A minibinder against the N-acetyltransferase domain of acetylglutamate kinase

A phenylalanine at the start of a helix, beside the edge of a β-sheet, marks this site on the N-acetyltransferase domain of acetylglutamate kinase from Xanthomonas campestris pv. campestris. Every structure and binding outcome here comes from computation, and none from measurement.

Target sequence: ERVLRATSWDELDLPRLTSLIESSFGRTLVPDYFSNTKLLRAYVSENYRAAVILTDEGMLGASALIYLDKFAVLDDAQGEGLGRAVWNVMREETPQLFWRSRHNNQVNIFYYAESDGCIKQEKWKVFWYGLENFEQIQHCVAHCATRQPTLL

Starting binder: RTVEFVSGNYTIKRLPFEPSPRSIELLARLIELARTGASIDEIFAVLIELQKVAEEIQAERRR

The two are predicted to dock like this:
Amino acid sequence: ERVLRATSWDELDLPRLTSLIESSFGRTLVPDYFSNTKLLRAYVSENYRAAVILTDEGMLGASALIYLDKFAVLDDAQGEGLGRAVWNVMREETPQLFWRSRHNNQVNIFYYAESDGCIKQEKWKVFWYGLENFEQIQHCVAHCATRQPTLL
Amino acid sequence: RTVEFVSGNYTIKRLPFEPSPRSIELLARLIELARTGASIDEIFAVLIELQKVAEEIQAERRR
């Protein structure tokens, strides 16, 4: 299954992407998600069964902050390794990344394996790879604590 | 480069800098903080100090 690469929401079938995200998380996407989310890049399998959404979180000094906003995989696609395939396409061109996850998320085993480090906070585990210094890591961890949820 | 500082609250597998032997006291402090379950803020403070020492050593080598 081919992986589609998009740099704007216009390039994607948003109803299909919404269904994928909501089915993967078992939750409803906020109504203004696409208008309020500053897309950097998205990687979507061609049949909309797995997706990675990266967002532009601004700059810290000269460093662009790139956040993993969504990693969505349908349950029937997990046995096919499609989630890992989409992740690997993303990782080949994304040298730095940070994200958060609920403490009991089953995907956290995968996130630990892919990360350079993680920190457990009150509500979230925060993961990262490729960040350049601990000031950047500390900033990203703080950013995760204040970022608004996009799933109801 | 591959380093592991593990506690119930954090795992740091790779540092963004090369630690220096000149920082032995700071490394010992980090290990003790990790062993006793110190706060993430205390851990970050020591990691940032270790990073500053590593950066100063790199700057000296480039002169």

The binder has 63 residues, so all residues numbered above 100 below belong to the target. The binder's second strand and flanking loops form backbone hydrogen bonds with Asp116, Cys118 and Lys120. That strand, the following loop and the second helix surround the target's phenylalanine, Phe134. The starting binder is the first working design, and swaps carry forward only when they improve the prediction.

The first design swaps isoleucine 12 to histidine and leucine 47 to lysine. Ile12, on the strand, touches Trp128 and Phe134, while Leu47 meets Phe134 from the helix. With these swaps, affinity will probably fall sharply. No reliable bound arrangement emerges, plausibly because polar groups make poor replacements for the hydrocarbon around an aromatic ring.

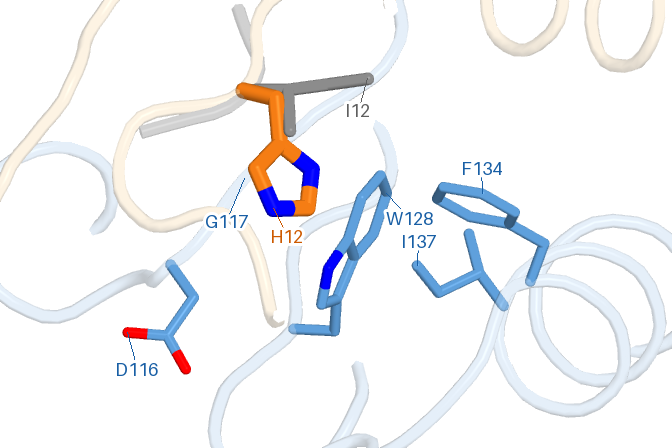
Isoleucine 12 to histidine, with the old side chain gray, the new one orange, and target residues including Trp128 and Phe134 blue. Each close-up shows one of several predicted models, with close polar atoms joined by dashes; the text counts only contacts that most of the models share.

The next design changes tyrosine 10 to glutamate and phenylalanine 44 to tryptophan. Tyr10 lies against Ile119 from the strand, and the helical Phe44 spans Ile119, Phe134, Ile137 and Gln138. This variant is predicted to bind far worse, and its placement is uncertain. A charge beside Ile119 or an oversized ring at position 44 could be responsible.

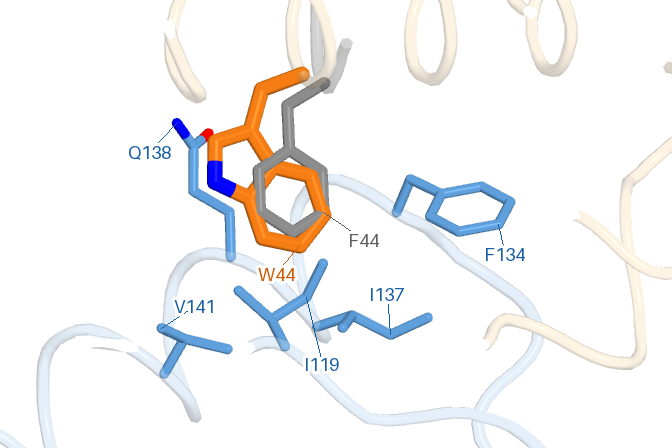
Phenylalanine 44 to tryptophan, with target Ile119, Phe134, Ile137 and Gln138.

Swapping tyrosine 10 to isoleucine and isoleucine 40 to serine alters two neighbours of Ile119, one on the strand and one on the helix. The pair leaves predicted potency about the same. Ile10 still meets Ile119, while Ser40 only grazes Ile119 and Gln121. Phe44 loses Ile119, but Glu4 gains a hydrogen bond to Tyr112 and Asn9 settles against Lys120, perhaps in compensation.

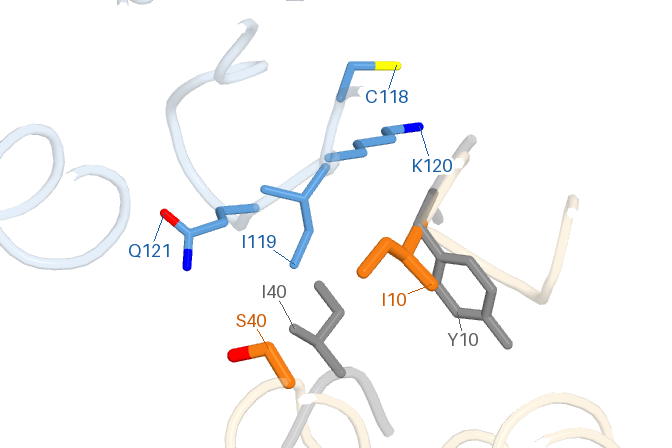
Tyrosine 10 to isoleucine and isoleucine 40 to serine, with target Ile119 and Gln121.

Another design takes lysine 13 to tryptophan and leucine 47 to tryptophan. Lys13, in the loop, contacts Asp116 and hydrogen-bonds to the backbone of Tyr112, Ala113 and Ser115; Leu47 borders Phe134. Judged against the working design, the modelled hold is far looser, with no dependable pose. An indole cannot reproduce lysine's hydrogen bonding, and either bulky ring may crowd the interface.

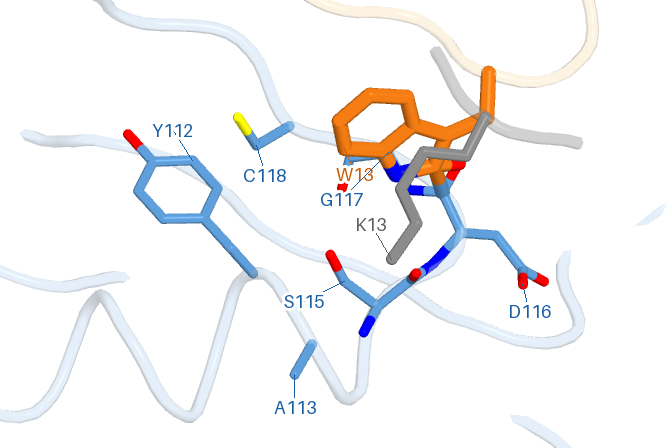
Lysine 13 to tryptophan, with target Tyr112, Ala113, Ser115 and Asp116.

Proline 16 to serine comes with leucine 47 to tyrosine. Both old residues touch Phe134, and the loop proline also rests against Glu132 and Asn133. Affinity is expected to drop steeply, and the binder finds no clear position. Serine may slacken the loop, or tyrosine may be too large for the space beside Phe134.

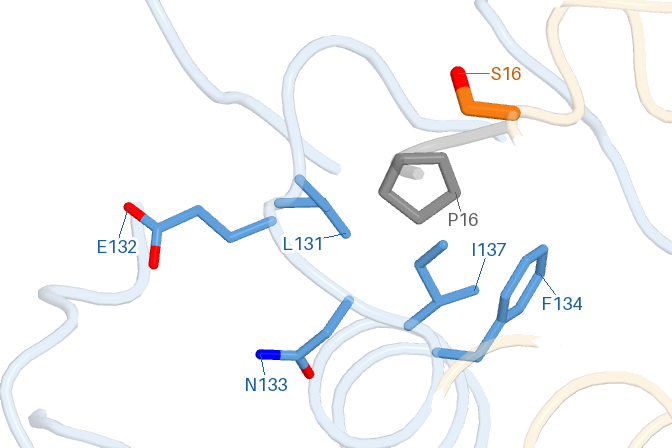
Proline 16 to serine, overlaid on the earlier design's pose, with target Glu132, Asn133 and Phe134.

Tyrosine 10 to phenylalanine and leucine 47 to valine change side chains that meet Ile119 and Phe134, respectively. The variant probably binds about equally, so neither swap is kept. Both contacts survive, while Asn9 gains contact with Lys120 and Ile12 loses Trp128. The tyrosine hydroxyl seems dispensable here, and position 47 appears to accept a smaller aliphatic group.

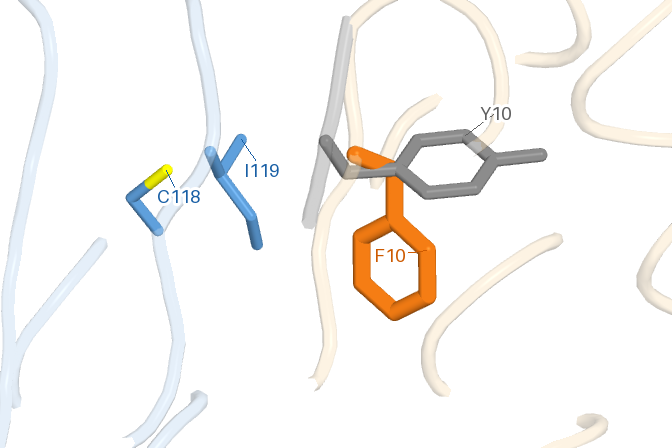
Tyrosine 10 to phenylalanine, with target Cys118 and Ile119.

The next swaps are arginine 14 to methionine and leucine 47 to arginine. In the loop, Arg14 forms a salt bridge and a backbone hydrogen bond with Asp116; Leu47 flanks Phe134. The pair renders the binder far less potent in the prediction, without a trustworthy complex. Losing the ion pair and putting a charge against Phe134 are both plausible costs.

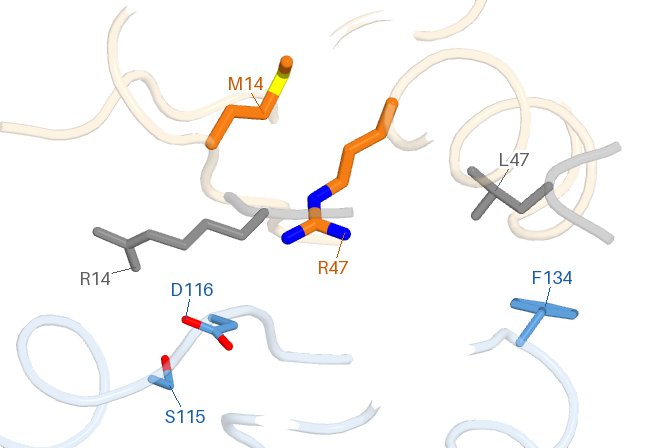
Arginine 14 to methionine and leucine 47 to arginine, with target Asp116 and Phe134.

Asparagine 9 to glycine is paired with tyrosine 10 to phenylalanine. Asn9, just before the strand, shares a backbone hydrogen bond with Lys120, and Tyr10 touches Ile119. The predicted hold is firmer, and this becomes the working design. Both interactions persist, while Ile12 loses Trp128 and Phe44 loses Ile119, so contacts do not explain the gain. Glycine may ease the turn into the strand.

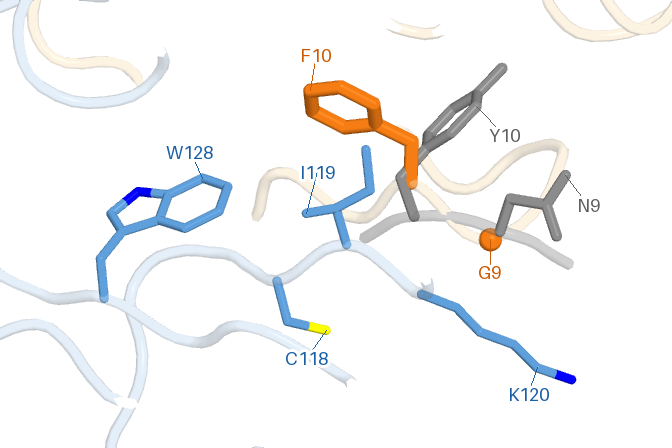
Asparagine 9 to glycine and tyrosine 10 to phenylalanine, with target Ile119 and Lys120.

On this background come glutamate 4 to glutamine and leucine 47 to threonine. Glu4, in a loop, only brushes Tyr112, whereas Leu47 sits against Phe134. With both swaps, affinity will probably decrease. Gln4 has no lasting contact, and Thr47 still reaches Phe134. Since the similarly shaped valine appears tolerated, threonine's hydroxyl is a suspect, although the swap at position 4 may contribute.

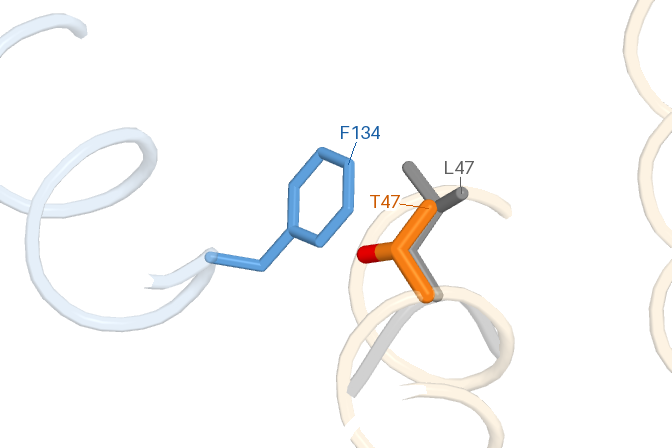
Leucine 47 to threonine, with target Phe134.

Another design returns phenylalanine 10 to tyrosine and changes lysine 13 to glutamine. Phe10 touches Ile119, and Lys13 bonds to the backbone of Tyr112, Ala113, Ser115 and Asp116. The variant is predicted to bind far better and becomes the working design. Tyr10 keeps Ile119, and Gln13 keeps those bonds except the one to Ala113. Arg14 and Pro16 lose some contact, but Asp41 now hydrogen-bonds to Gln138, Gln51 bonds to the Glu132 backbone, and Phe44 regains Ile119. A better-seated helix may underlie the gain, which neither swap can claim alone.

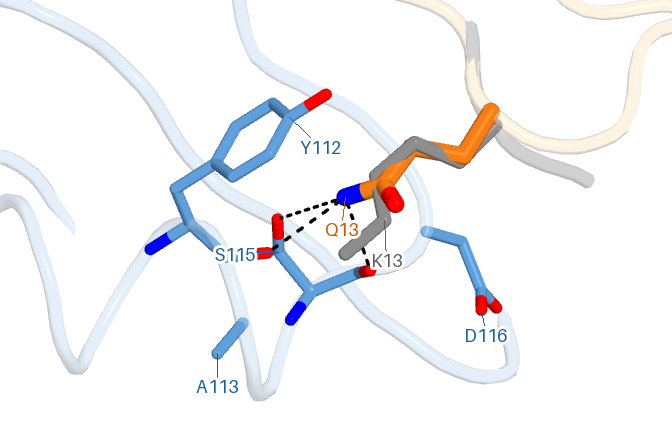
Lysine 13 to glutamine, with target Tyr112, Ala113, Ser115 and Asp116.

Glycine 9 to aspartate accompanies phenylalanine 44 to threonine. Gly9 pairs with the Lys120 backbone, and Phe44 covers Ile119, Phe134, Ile137 and Gln138. The swaps are expected to make the binder much less potent, and no convincing pose remains. Threonine is probably too small to cover this largely hydrophobic patch, and aspartate may strain the loop.

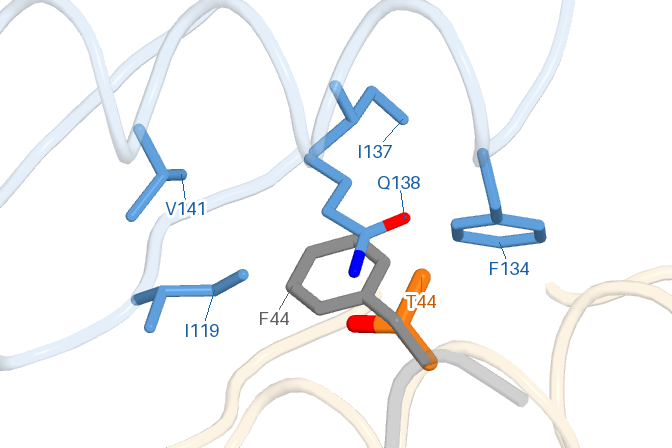
Phenylalanine 44 to threonine, with target Ile119, Phe134, Ile137 and Gln138.

Next are glutamine 13 to glutamate and isoleucine 40 to arginine. Gln13 bonds to the backbone of Tyr112 and Ser115, while Ile40 now only skims Ile119, Gln121 and Val141. Against the working design, the computed hold is far looser and the placement unresolved. Glutamate's side chain cannot donate hydrogen bonds and may repel Asp116; arginine may also fit poorly.

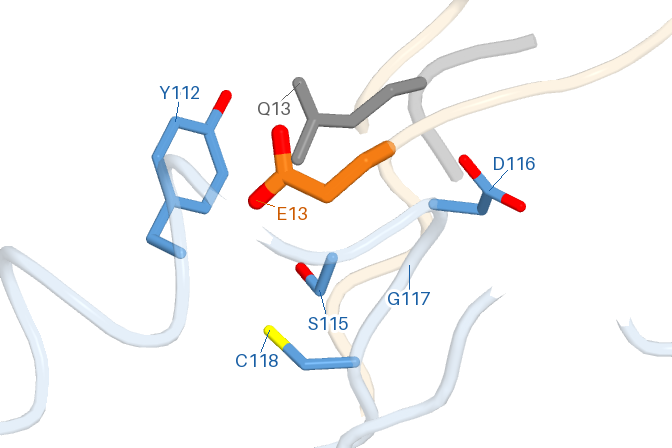
Glutamine 13 to glutamate, overlaid on the earlier design's pose, with target Tyr112, Ser115 and Asp116.

Tyrosine 10 to methionine comes with glutamine 51 to lysine. Tyr10 meets Ile119, and the helical Gln51 lies against Asn133 and Phe134 while bonding to the backbone of Glu132 and Phe134. Affinity will probably decrease greatly. Met10 retains Ile119, but Phe44 loses it. Lys51 keeps the Glu132 bond and touches Phe134 without bonding to it, perhaps because lysine cannot accept a hydrogen bond from the start of the target helix.

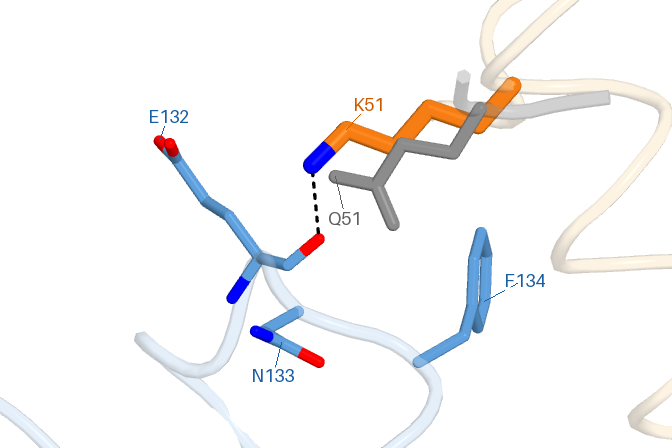
Glutamine 51 to lysine, with target Glu132, Asn133 and Phe134.

Glutamine 13 to lysine and isoleucine 40 to leucine alter the partner of the Tyr112 and Ser115 backbone and a glancing neighbour of Ile119, Gln121 and Val141. The variant probably binds far worse. Lys13 adds a bond to Ala113, Leu40 meets Gln121, and Arg14 and Pro16 recover contacts. However, Asp41 loses Gln138, and Gln51 loses its Glu132 bond and its packing against Phe134. The loop seems to gain at the helix's expense.

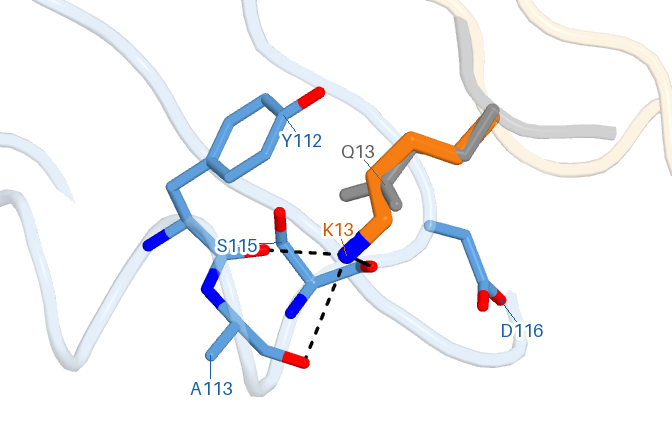
Glutamine 13 to lysine, with target Tyr112, Ala113, Ser115 and Asp116.

Glutamine 13 to lysine is next combined with isoleucine 48 to valine, at a helix position touching Phe134 and Glu135. This renders the binder far less potent in the model. Val48 keeps both neighbours, Lys13 reaches Ala113, and Ile12 and Arg14 gain contacts. Asp41 again loses Gln138 and Gln51 its packing against Phe134, suggesting a poorly seated helix, though the two swaps cannot be separated.

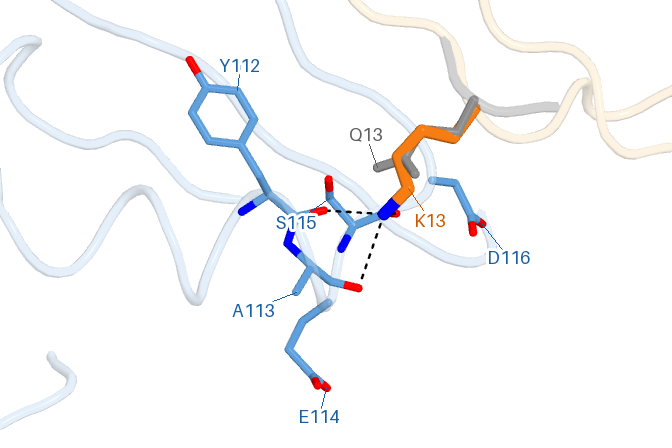
Glutamine 13 to lysine, with the target stretch from Tyr112 to Asp116.

Isoleucine 48 to histidine and glutamine 51 to tyrosine replace helix residues that together cover Glu132 through Glu135. Compared with the working design, the predicted hold is much looser, with no well-defined complex. The two rings may crowd Phe134, and tyrosine is unlikely to reproduce the amide's bonds to the target backbone.

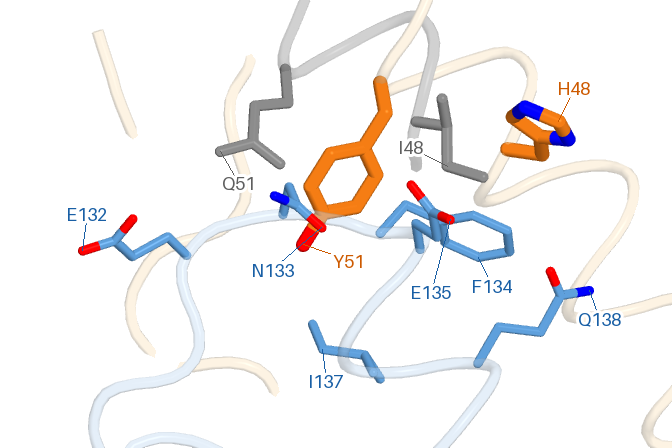
Isoleucine 48 to histidine and glutamine 51 to tyrosine, with target Glu132, Asn133, Phe134 and Glu135.

Threonine 11 to valine is paired with glutamine 13 to lysine. Thr11, on the strand, shares a backbone hydrogen bond with Cys118, and Gln13 bonds to Tyr112, Ser115 and Asp116. Affinity will probably increase, and this becomes the working design. Val11 keeps the backbone bond and adds nonpolar contact with Cys118, a plausible source of the gain. Lys13 preserves glutamine's bonds without reaching Ala113, and the helix contacts survive, so lysine's effect seems to depend on its companions.

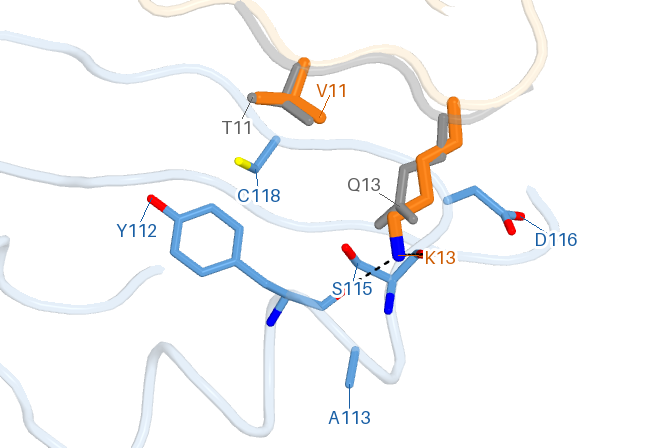
Threonine 11 to valine and glutamine 13 to lysine, with target Tyr112, Ser115, Asp116 and Cys118.

Isoleucine 12 to threonine and arginine 14 to glutamine change a neighbour of Phe134 and the salt-bridge partner of Asp116. The variant is predicted to bind far worse. Thr12 still touches Phe134, but Gln14 scarcely reaches Asp116. New contacts elsewhere with Tyr112 and Ile119 apparently cannot offset the lost ion pair, the added polarity beside Phe134, or both.

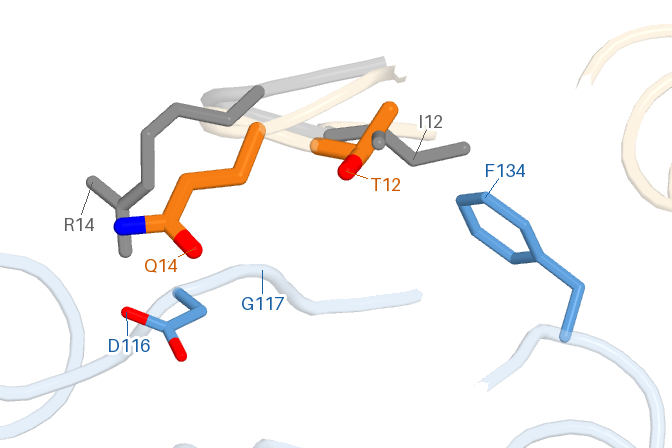
Isoleucine 12 to threonine and arginine 14 to glutamine, with target Asp116 and Phe134.

The best design overall is the one that introduces Val11, and it is predicted to bind far better than the start. Positions 10 and 13 have returned to their original residues, leaving asparagine 9 to glycine and threonine 11 to valine as the net swaps.

Final binder: RTVEFVSGGYVIKRLPFEPSPRSIELLARLIELARTGASIDEIFAVLIELQKVAEEIQAERRR

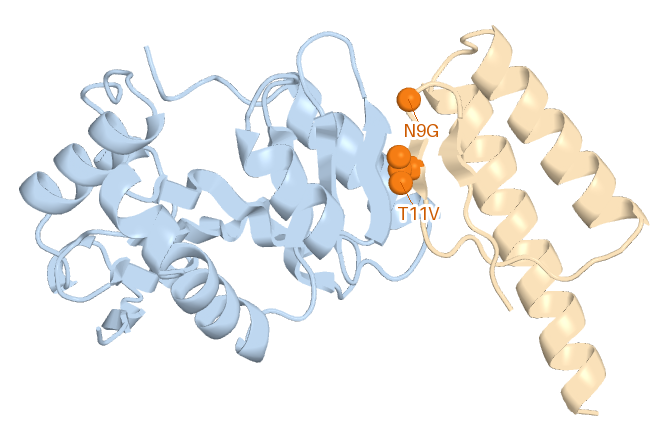
The final complex, with the target pale blue, the binder pale orange, and side chains that differ from the start as orange spheres.

The predictions favor a binder that pairs with the target's strand and encloses Phe134 in closely fitted nonpolar side chains: Ile12, Leu15, Pro16, Phe44, Leu47 and Ile48. Along the pairing segment, they favor glycine at 9, valine at 11 against Cys118, and a hydrophobic group at 10 against Ile119, where tyrosine, phenylalanine and isoleucine all appear workable. At the polar rim, they favor a slender hydrogen-bond donor at 13, glutamine or lysine according to context, with Arg14 facing Asp116, Asp41 reaching Gln138, and Gln51 bonding to the target backbone.

Because the swaps come in pairs, the cautions are inferences. The predictions disfavor polar or charged replacements in the pocket around Phe134, aromatic bulk at 47, a larger or much smaller residue at 44, an acid or large ring at 13, and loss of the Arg14 charge or Gln51 amide. Extra loop contacts appear to be a poor trade when they cost the helix its hydrogen bonds to the target.